Interviewer: The starting design is an antibody Fv against a HIRAN domain-containing protein from Clostridia.

The Fv: VH: EVQLEESGGGLVTPGGSLRLSCAASGYTISRQGMSWVRQTPEKRLEWVAFIGSSGSDTSYPDTVKGRFTISRDDAKNTLYLQMSSLQSEDTAMYYCTRMSINKKSYWGRGTTLTVSS VL: QAVVTQESALTTSPGETVTLTCRSSTGALTYADFINWVQEKPDHLFTGLIGATSFRVAGVPVRFSGSLIGGKAALTITGAQTEDEAIYFCALDYNDHYVFGGGTKLTVL

The target: MSNDITVISGNAGLINIIDNGELTLPFQEDIYLYTLPIAGINYYIDKNLDINEKDILIFKREPDNEYDKYAIIVYSSNNEKLGYIPRKNNRIFARLIDAGKLLIGEVKSVTYFFDEISEILIRIYMKEFL

Modelled complex:
Amino acid sequence: MSNDITVISGNAGLINIIDNGELTLPFQEDIYLYTLPIAGINYYIDKNLDINEKDILIFKREPDNEYDKYAIIVYSSNNEKLGYIPRKNNRIFARLIDAGKLLIGEVKSVTYFFDEISEILIRIYMKEFL
Amino acid sequence: EVQLEESGGGLVTPGGSLRLSCAASGYTISRQGMSWVRQTPEKRLEWVAFIGSSGSDTSYPDTVKGRFTISRDDAKNTLYLQMSSLQSEDTAMYYCTRMSINKKSYWGRGTTLTVSS
Amino acid sequence: QAVVTQESALTTSPGETVTLTCRSSTGALTYADFINWVQEKPDHLFTGLIGATSFRVAGVPVRFSGSLIGGKAALTITGAQTEDEAIYFCALDYNDHYVFGGGTKLTVL
């Protein structure tokens, strides 16, 4: 058995950029934060909506919301409003977004009741650009 | 293969009305939101209407609100833009589009509206 | 009433890396702002490239990438090709409306 040493390094990527004259983006990691259902889906979506596991979701702050200054709207990948991050969980996520962090969602599961969507469970990630 | 094909453009006088159509093939338009975007003779892009997948969630910029109505016919798989009280500033190439964050986006090839005396 | 500003024109060569920028009159862009990038090729051929500032639209070549640099949105083409000669528009995406920039004409010589 030879001594195989695998070099696991961002240095190898940087060397390739210099040699090829190629500019690449900084390294990026997704940090899992929490899993929760979207609140209020019955007010905003109908049964024909095309939404599936692994779909990317976008969050947008609504700081002028009359009832909740921490309100966060959940949008589908096609700019459809789906509902809100639940009020009981939203303060920490609102503060992260207000601090300039990029939060994204990923659909974990979609539950149906009588052929209508009854629950959309999502994972929340923070994207970090290194 | 997905295609979006706009039609119904033409020459109208100020104050006139016209309906644009966007026929979709290979794609069911009711499952996702759709938009109309126009490109002016100066090559500027302007968003002019949005309709959500439900068909009732619509929005418009102030420049066209009250004059333009987006709608769709799900049986014909066709998106519409009803335009009234047309002004010279509405002269443009009109495109229907499904824009997406990370899914495939579709644009039609456009139809020309000219508003002139 | 945001005004979105882009370079009017840029020139690059095949194999070079070029970065187009997009700035808002309302201030520095952050990841709370969503920027889309759209390509127009001759004969009115429009293609979505980037959504939500950094997400490559499905089917778009990996040489296209989106980011924020210094409070501006940036579209980077790594290893430009002759077929990348086009007009590139950015748009502020407010989910229920969009504000487009004036477009950047990219010439590849």

How does one sit on the other?

Designer: Every structure and outcome here is a computed prediction, with no experiment to confirm it. H: and L: mark the binder's heavy and light chains, unprefixed residues are the target's, and numbering is sequential along each chain.

The heavy chain meets polar target loops: H:R31 forms a salt bridge with D50, and H:G33 and H:S53 hydrogen-bond to E80. CDR-H3 lies along the strand from D55 to I58. Light-chain aromatics cover more strand surface, with L:F55 against I56, I104 and K127.

Interviewer: What does L:F34M do in CDR-L1?

Designer: It is predicted to be neutral, so the starting design remains the reference, the running best on which each variant is built. Phenylalanine rests against I58 and K60, while methionine keeps only I58. A flexible hydrophobic side chain seems an adequate substitute here.

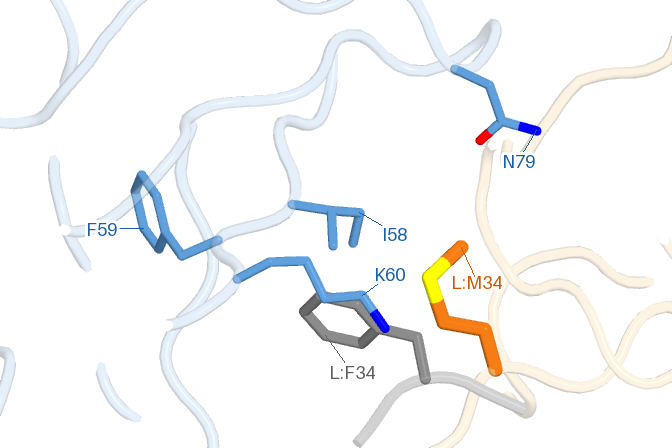
L:F34M beside target I58, F59, K60 and N79, with the old side chain gray, the new one orange and target residues blue. Throughout, dashed lines are the polar contacts of just the one model drawn; the text goes by what most predictions agree on, which may be fewer bonds.

Interviewer: And L:Y94W in CDR-L3?

Designer: It ranks about level and is not kept. Tyrosine only grazes K60, and tryptophan finds no lasting partner. Nearby, L:D96 gains a salt bridge with K60 and a hydrogen bond to Y75, while L:Y98 loses its bond to N79. Those changes may offset each other.

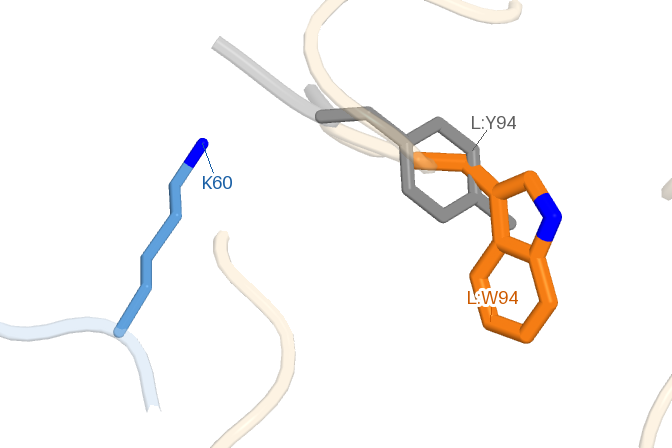
L:Y94W with target K60.

Interviewer: What about H:K103G in CDR-H3?

Designer: That swap is expected to hurt badly, and lysine stays. The lysine forms a salt bridge with D55; with glycine, the Fv has no reliable placement on the target. Losing a positive charge beside an acidic surface is a likely cause, and glycine may also loosen the loop.

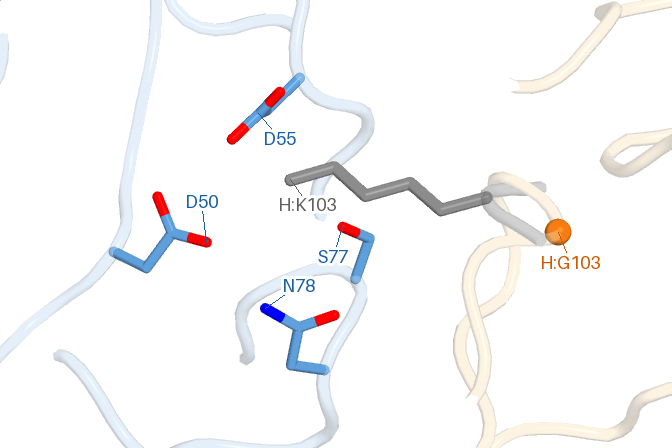
H:K103G with target D50, D55, S77 and N78.

Interviewer: How does H:I101N fare in the same loop?

Designer: It ranks lower, leaving the reference unchanged. Isoleucine lies against I58 and S77, and its backbone hydrogen-bonds to that of S77. Asparagine still touches S77 but loses that bond and the I58 contact, and the pose shifts. H:N102 gains a bond to the K54 backbone and L:F34 reaches L102, but these apparently cannot make up for replacing the hydrophobic cover on I58 with a polar amide.

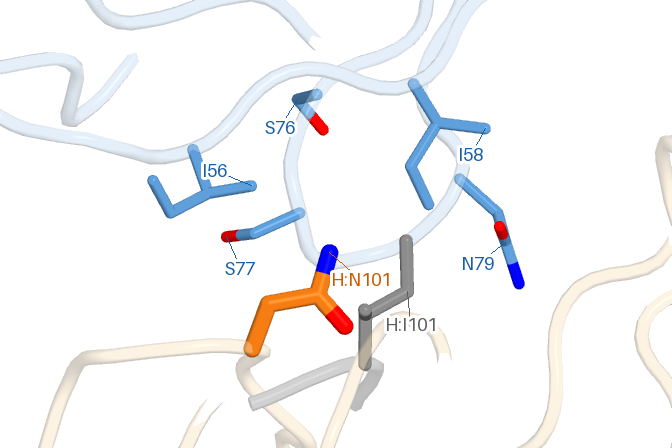
H:I101N with target I56, I58 and S77.

Interviewer: What happens with L:D93F in CDR-L3?

Designer: This variant ranks higher and becomes the reference. Aspartate hydrogen-bonds to N79, whereas phenylalanine packs against both Y75 and N79. H:F50 also comes to rest on E80. The likely lesson is that the surface beside the Y75 ring suits a broad nonpolar face better than a small charged group, which is costly to shield from water.

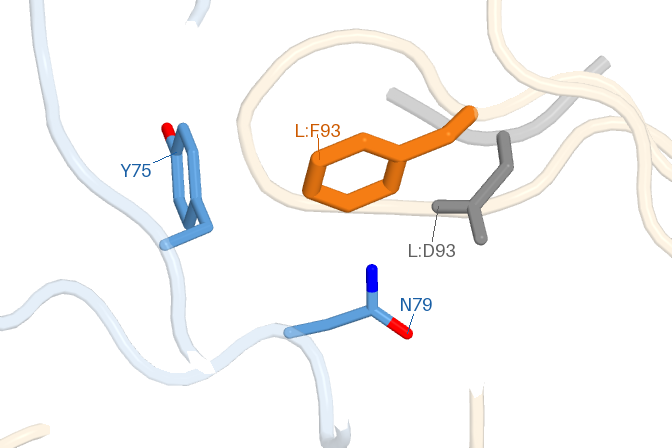
L:D93F with target Y75 and N79.

Interviewer: Suppose H:G33W, H:K103L and L:A32D come together?

Designer: The combination is predicted to be strongly deleterious and is dropped. In the reference, the H:G33 backbone bonds to E80, H:K103 pairs with D55, and L:A32 brushes K60 and I97. The variant has no dependable pose to compare with that. Added bulk and lost positive charge are both plausible causes, but this variant cannot separate them.

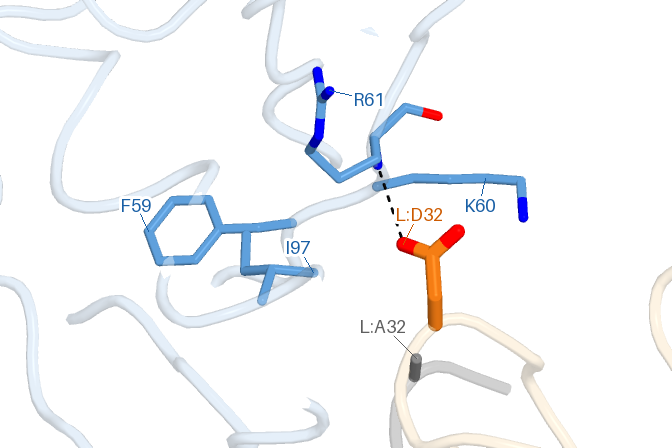
L:A32D with target F59, K60, R61 and I97.

Interviewer: And H:Q32D with L:F34I and L:Y98W?

Designer: They rank far lower, so none is kept. In CDR-H1, glutamine hydrogen-bonds to the side chain and backbone of D50. Aspartate bonds to N78 instead and brings negative charge close to D50 and E80. L:I34 keeps I58 and K60 but loses F59. L:W98 touches N79 without the tyrosine's hydrogen bond, and L:F93 loses its N79 contact. Charge repulsion is a reasonable suspect, though the light-chain losses could matter too.

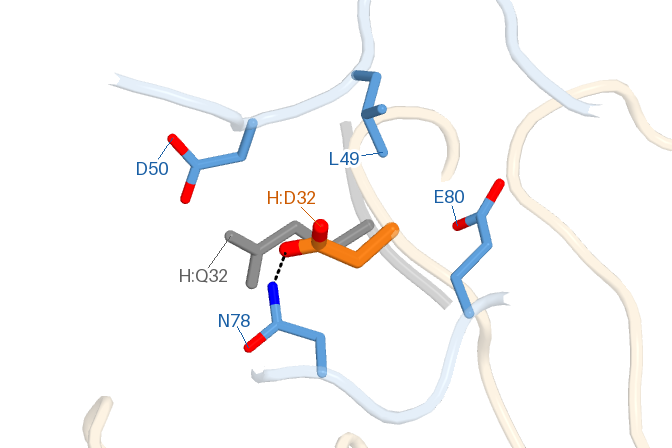
H:Q32D with target L49, D50, N78 and E80.

Interviewer: What about a set of leucines, H:F50L, H:I101L and L:F34L?

Designer: Together they are expected to hurt greatly, and the reference stands. In CDR-H2, H:L50 loses the phenylalanine's contact with E80. H:L101 preserves the isoleucine's contacts, while L:L34 holds I58 but gives up F59 and K60. New hydrogen bonds appear elsewhere, to S77, K60 and Y75. Leucine may cover too little of the surface that the rings covered, but no single swap can be blamed.

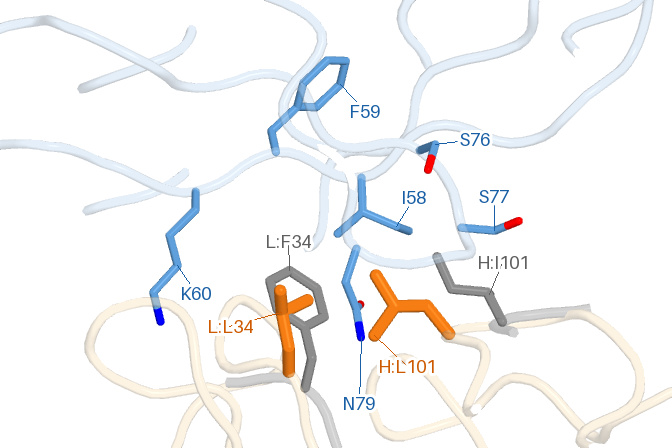
H:I101L and L:F34L with target I58, F59, K60 and S77.

Interviewer: What does H:G33W do alone?

Designer: It ranks far lower, so glycine stays. This CDR-H1 glycine bonds to E80 through its backbone, and with tryptophan the prediction settles on no convincing arrangement. A backbone so close to the target probably leaves no room for a large ring. This swap could by itself account for the earlier combination containing it, without clearing its companions.

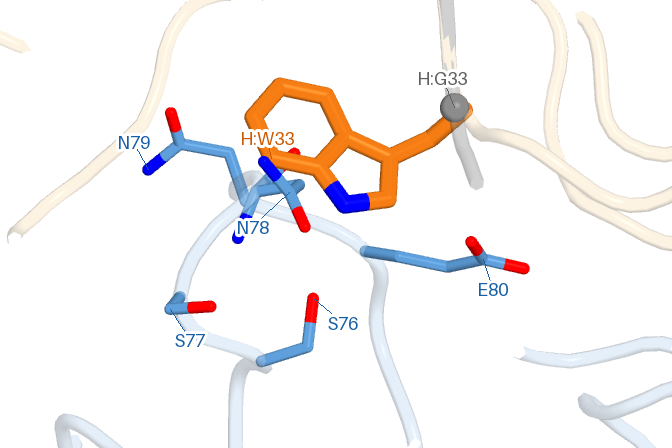
H:G33W laid onto the reference pose, with target S76 through E80.

Interviewer: And L:A32D alone, in CDR-L1?

Designer: It is predicted to be deleterious and is set aside. Alanine scarcely reaches K60 and I97. Aspartate makes a salt bridge and a backbone hydrogen bond with K60, bonds to the R61 backbone, and touches R61 and I97. Across the interface, H:R31 gains contact with N48, but H:Q32 loses its bond to the D50 backbone. That loss or the cost of burying a charge may contribute, though the contacts do not clearly explain the result.

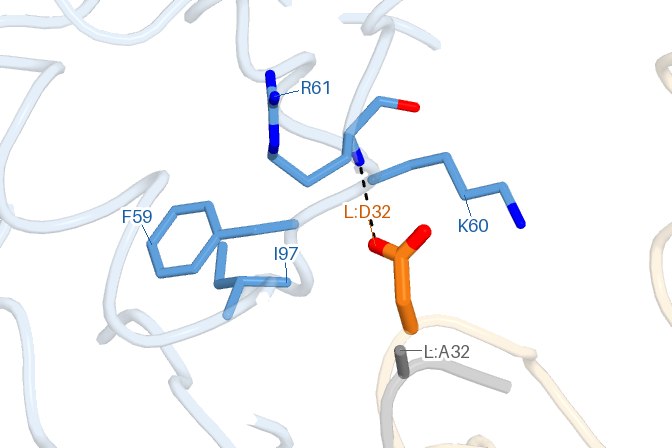
L:A32D beside target K60, R61 and I97.

Interviewer: What comes of reversing a charge in CDR-H2 with H:D57R?

Designer: The ranking hardly moves, and the reference keeps aspartate, which has no persistent target contact. Arginine reaches Y44 but also comes near the positive K81, so repulsion may cancel the added packing.

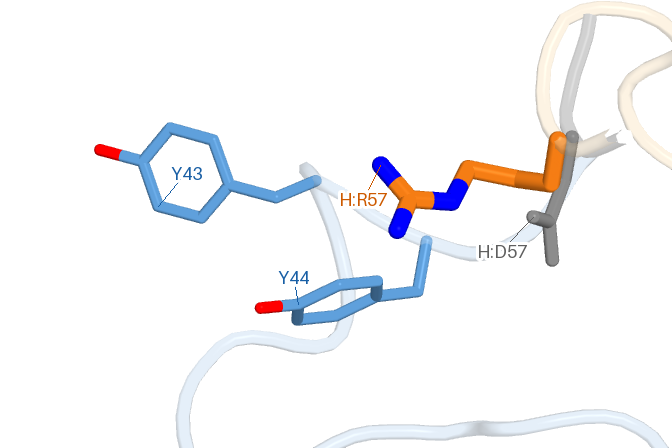
H:D57R with target Y43 and Y44.

Interviewer: How about H:S100A, L:Y31K and L:N95D together?

Designer: They are expected to help, and all three enter the reference. In CDR-H3, alanine gives up the serine's hydrogen bond to the S77 backbone. In CDR-L1, lysine keeps the tyrosine's contact with L102 and trades F129 for a bond to the E128 backbone. In CDR-L3, aspartate retains the backbone bond to Y75 and adds a salt bridge with K60.

Elsewhere, H:N102 gains bonds to the K54 and I56 backbones, H:R31 touches N48, and H:F50 leaves E80. The new charge pair or a resettled CDR-H3 could explain the gain, but the credit belongs to the set.

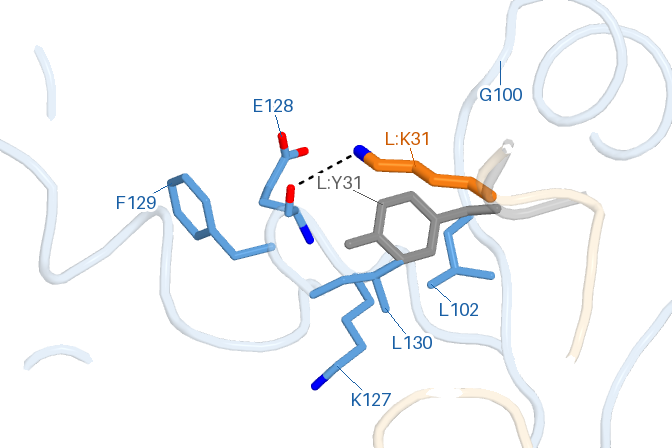
L:Y31K with target L102, E128 and F129.

Interviewer: What follows from H:Q32D, H:G33W and H:N102L?

Designer: That variant ranks far lower and is discarded. The reference has H:Q32 bonding to D50 and N78, H:G33 to E80, and H:N102 to the K54 and I56 backbones. No trustworthy pose emerges after the swaps. Leucine's side chain cannot form hydrogen bonds, but H:G33W alone is already very damaging in the earlier reference, so the cost of the other two is unknown.

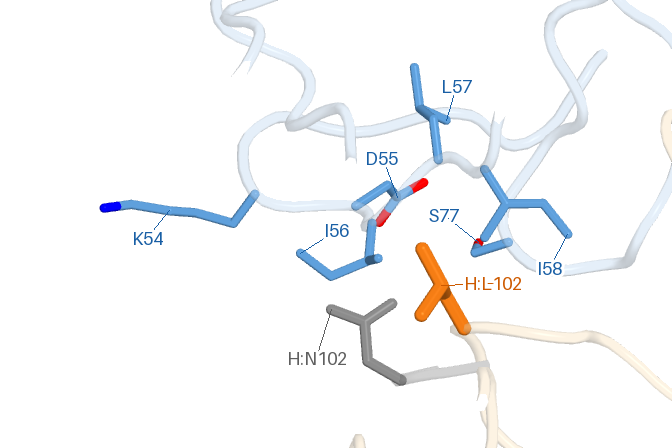
H:N102L laid onto the reference pose, with target K54, D55, I56 and S77.

Interviewer: How does L:A32D behave in the current reference?

Designer: Again it is expected to hurt, and alanine stays. Alanine just skims K60, and this time aspartate only skims K60 and I97, with no salt bridge. H:M99 loses its backbone bond to N78, and the framework residue L:L68 leaves L130, while other residues gain contacts with N78, E80 and F129. Since aspartate ranks lower with or without the salt bridge, it may unsettle the wider fit.

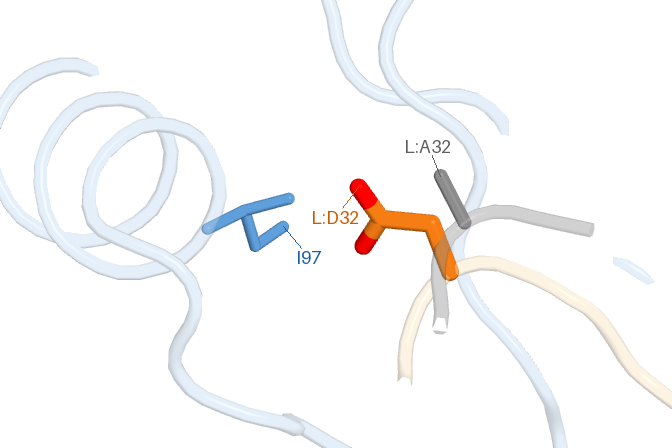
L:A32D with target I97.

Interviewer: And L:F93D, which restores the starting residue?

Designer: It ranks lower, so phenylalanine is retained. The ring now lies against I58, K60, Y75 and N79, whereas aspartate offers just a hydrogen bond to N79. L:Y94 gains a backbone bond to K60, but H:M99 loses its bond to N78 and L:Y98 its packing against N79. The swap in both directions supports a preference for the ring.

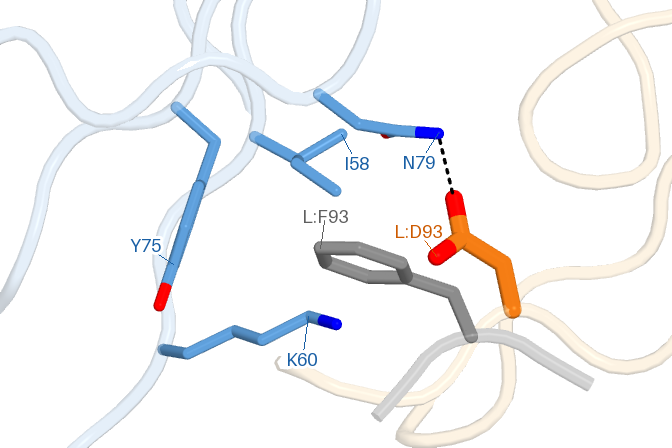
L:F93D with target I58, K60, Y75 and N79.

Interviewer: What about H:R31S, L:K31A and L:Y94W?

Designer: The set is predicted to be deleterious and is not carried forward. Serine keeps the backbone bond with D50 but loses the arginine's salt bridge, its packing and its bond to N48. Alanine still touches L102 but drops the E128 bond, and tryptophan again has no stable partner. Because L:Y94W alone is neutral in the starting design, shortening the two basic side chains is the likelier cause, though neither is isolated.

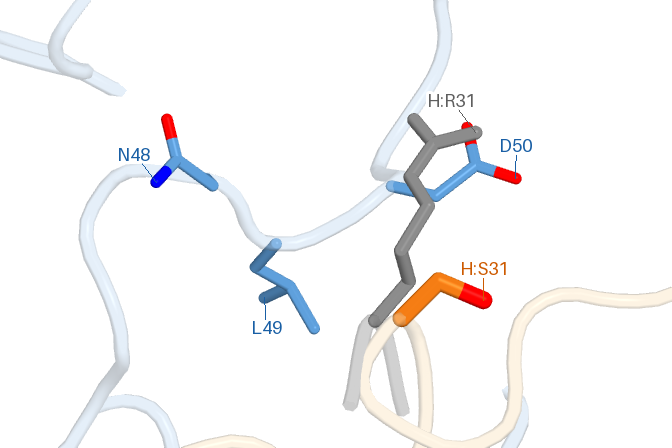
H:R31S with target N48, L49 and D50.

Interviewer: Which design ranks highest overall?

Designer: The one carrying H:S100A, L:Y31K, L:D93F and L:N95D. It ranks far higher than the start, and its interface is predicted with moderate confidence.

Its sequence: VH: EVQLEESGGGLVTPGGSLRLSCAASGYTISRQGMSWVRQTPEKRLEWVAFIGSSGSDTSYPDTVKGRFTISRDDAKNTLYLQMSSLQSEDTAMYYCTRMAINKKSYWGRGTTLTVSS VL: QAVVTQESALTTSPGETVTLTCRSSTGALTKADFINWVQEKPDHLFTGLIGATSFRVAGVPVRFSGSLIGGKAALTITGAQTEDEAIYFCALFYDDHYVFGGGTKLTVL

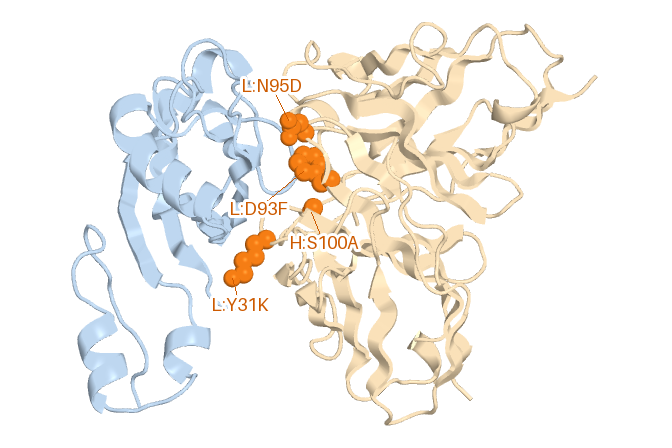
The whole final complex, with the target pale blue, the binder pale orange and side chains that differ from the start as orange spheres.

Interviewer: So what does this target want from a binder?

Designer: The predictions favor hydrophobic cover over I56, I58 and Y75. The clearest case is the ring of L:F93, joined by the branched H:I101. L:F34 tolerates methionine, and L:F55 packs alongside, though no variant probes it.

Around that patch, they favor complementary charge and hydrogen bonds. The basic H:K103 and H:R31 face the acidic D50 and D55 region, the neutral amides H:Q32 and H:N102 reach target backbone, and tiny H:G33 sits by E80. L:D95 pairs with K60 and L:K31 bonds to the E128 backbone. Of these, only H:K103 and H:G33 are supported by single swaps.

The predictions argue against tryptophan at H:G33, stripping the side chain from H:K103, a polar replacement for H:I101, and aspartate at L:A32 or L:F93. More tentatively, they disfavor an acid at H:Q32 and trading several rings for leucine at once. A new salt bridge is no guarantee of better predicted binding, so each swap needs judging across the whole interface.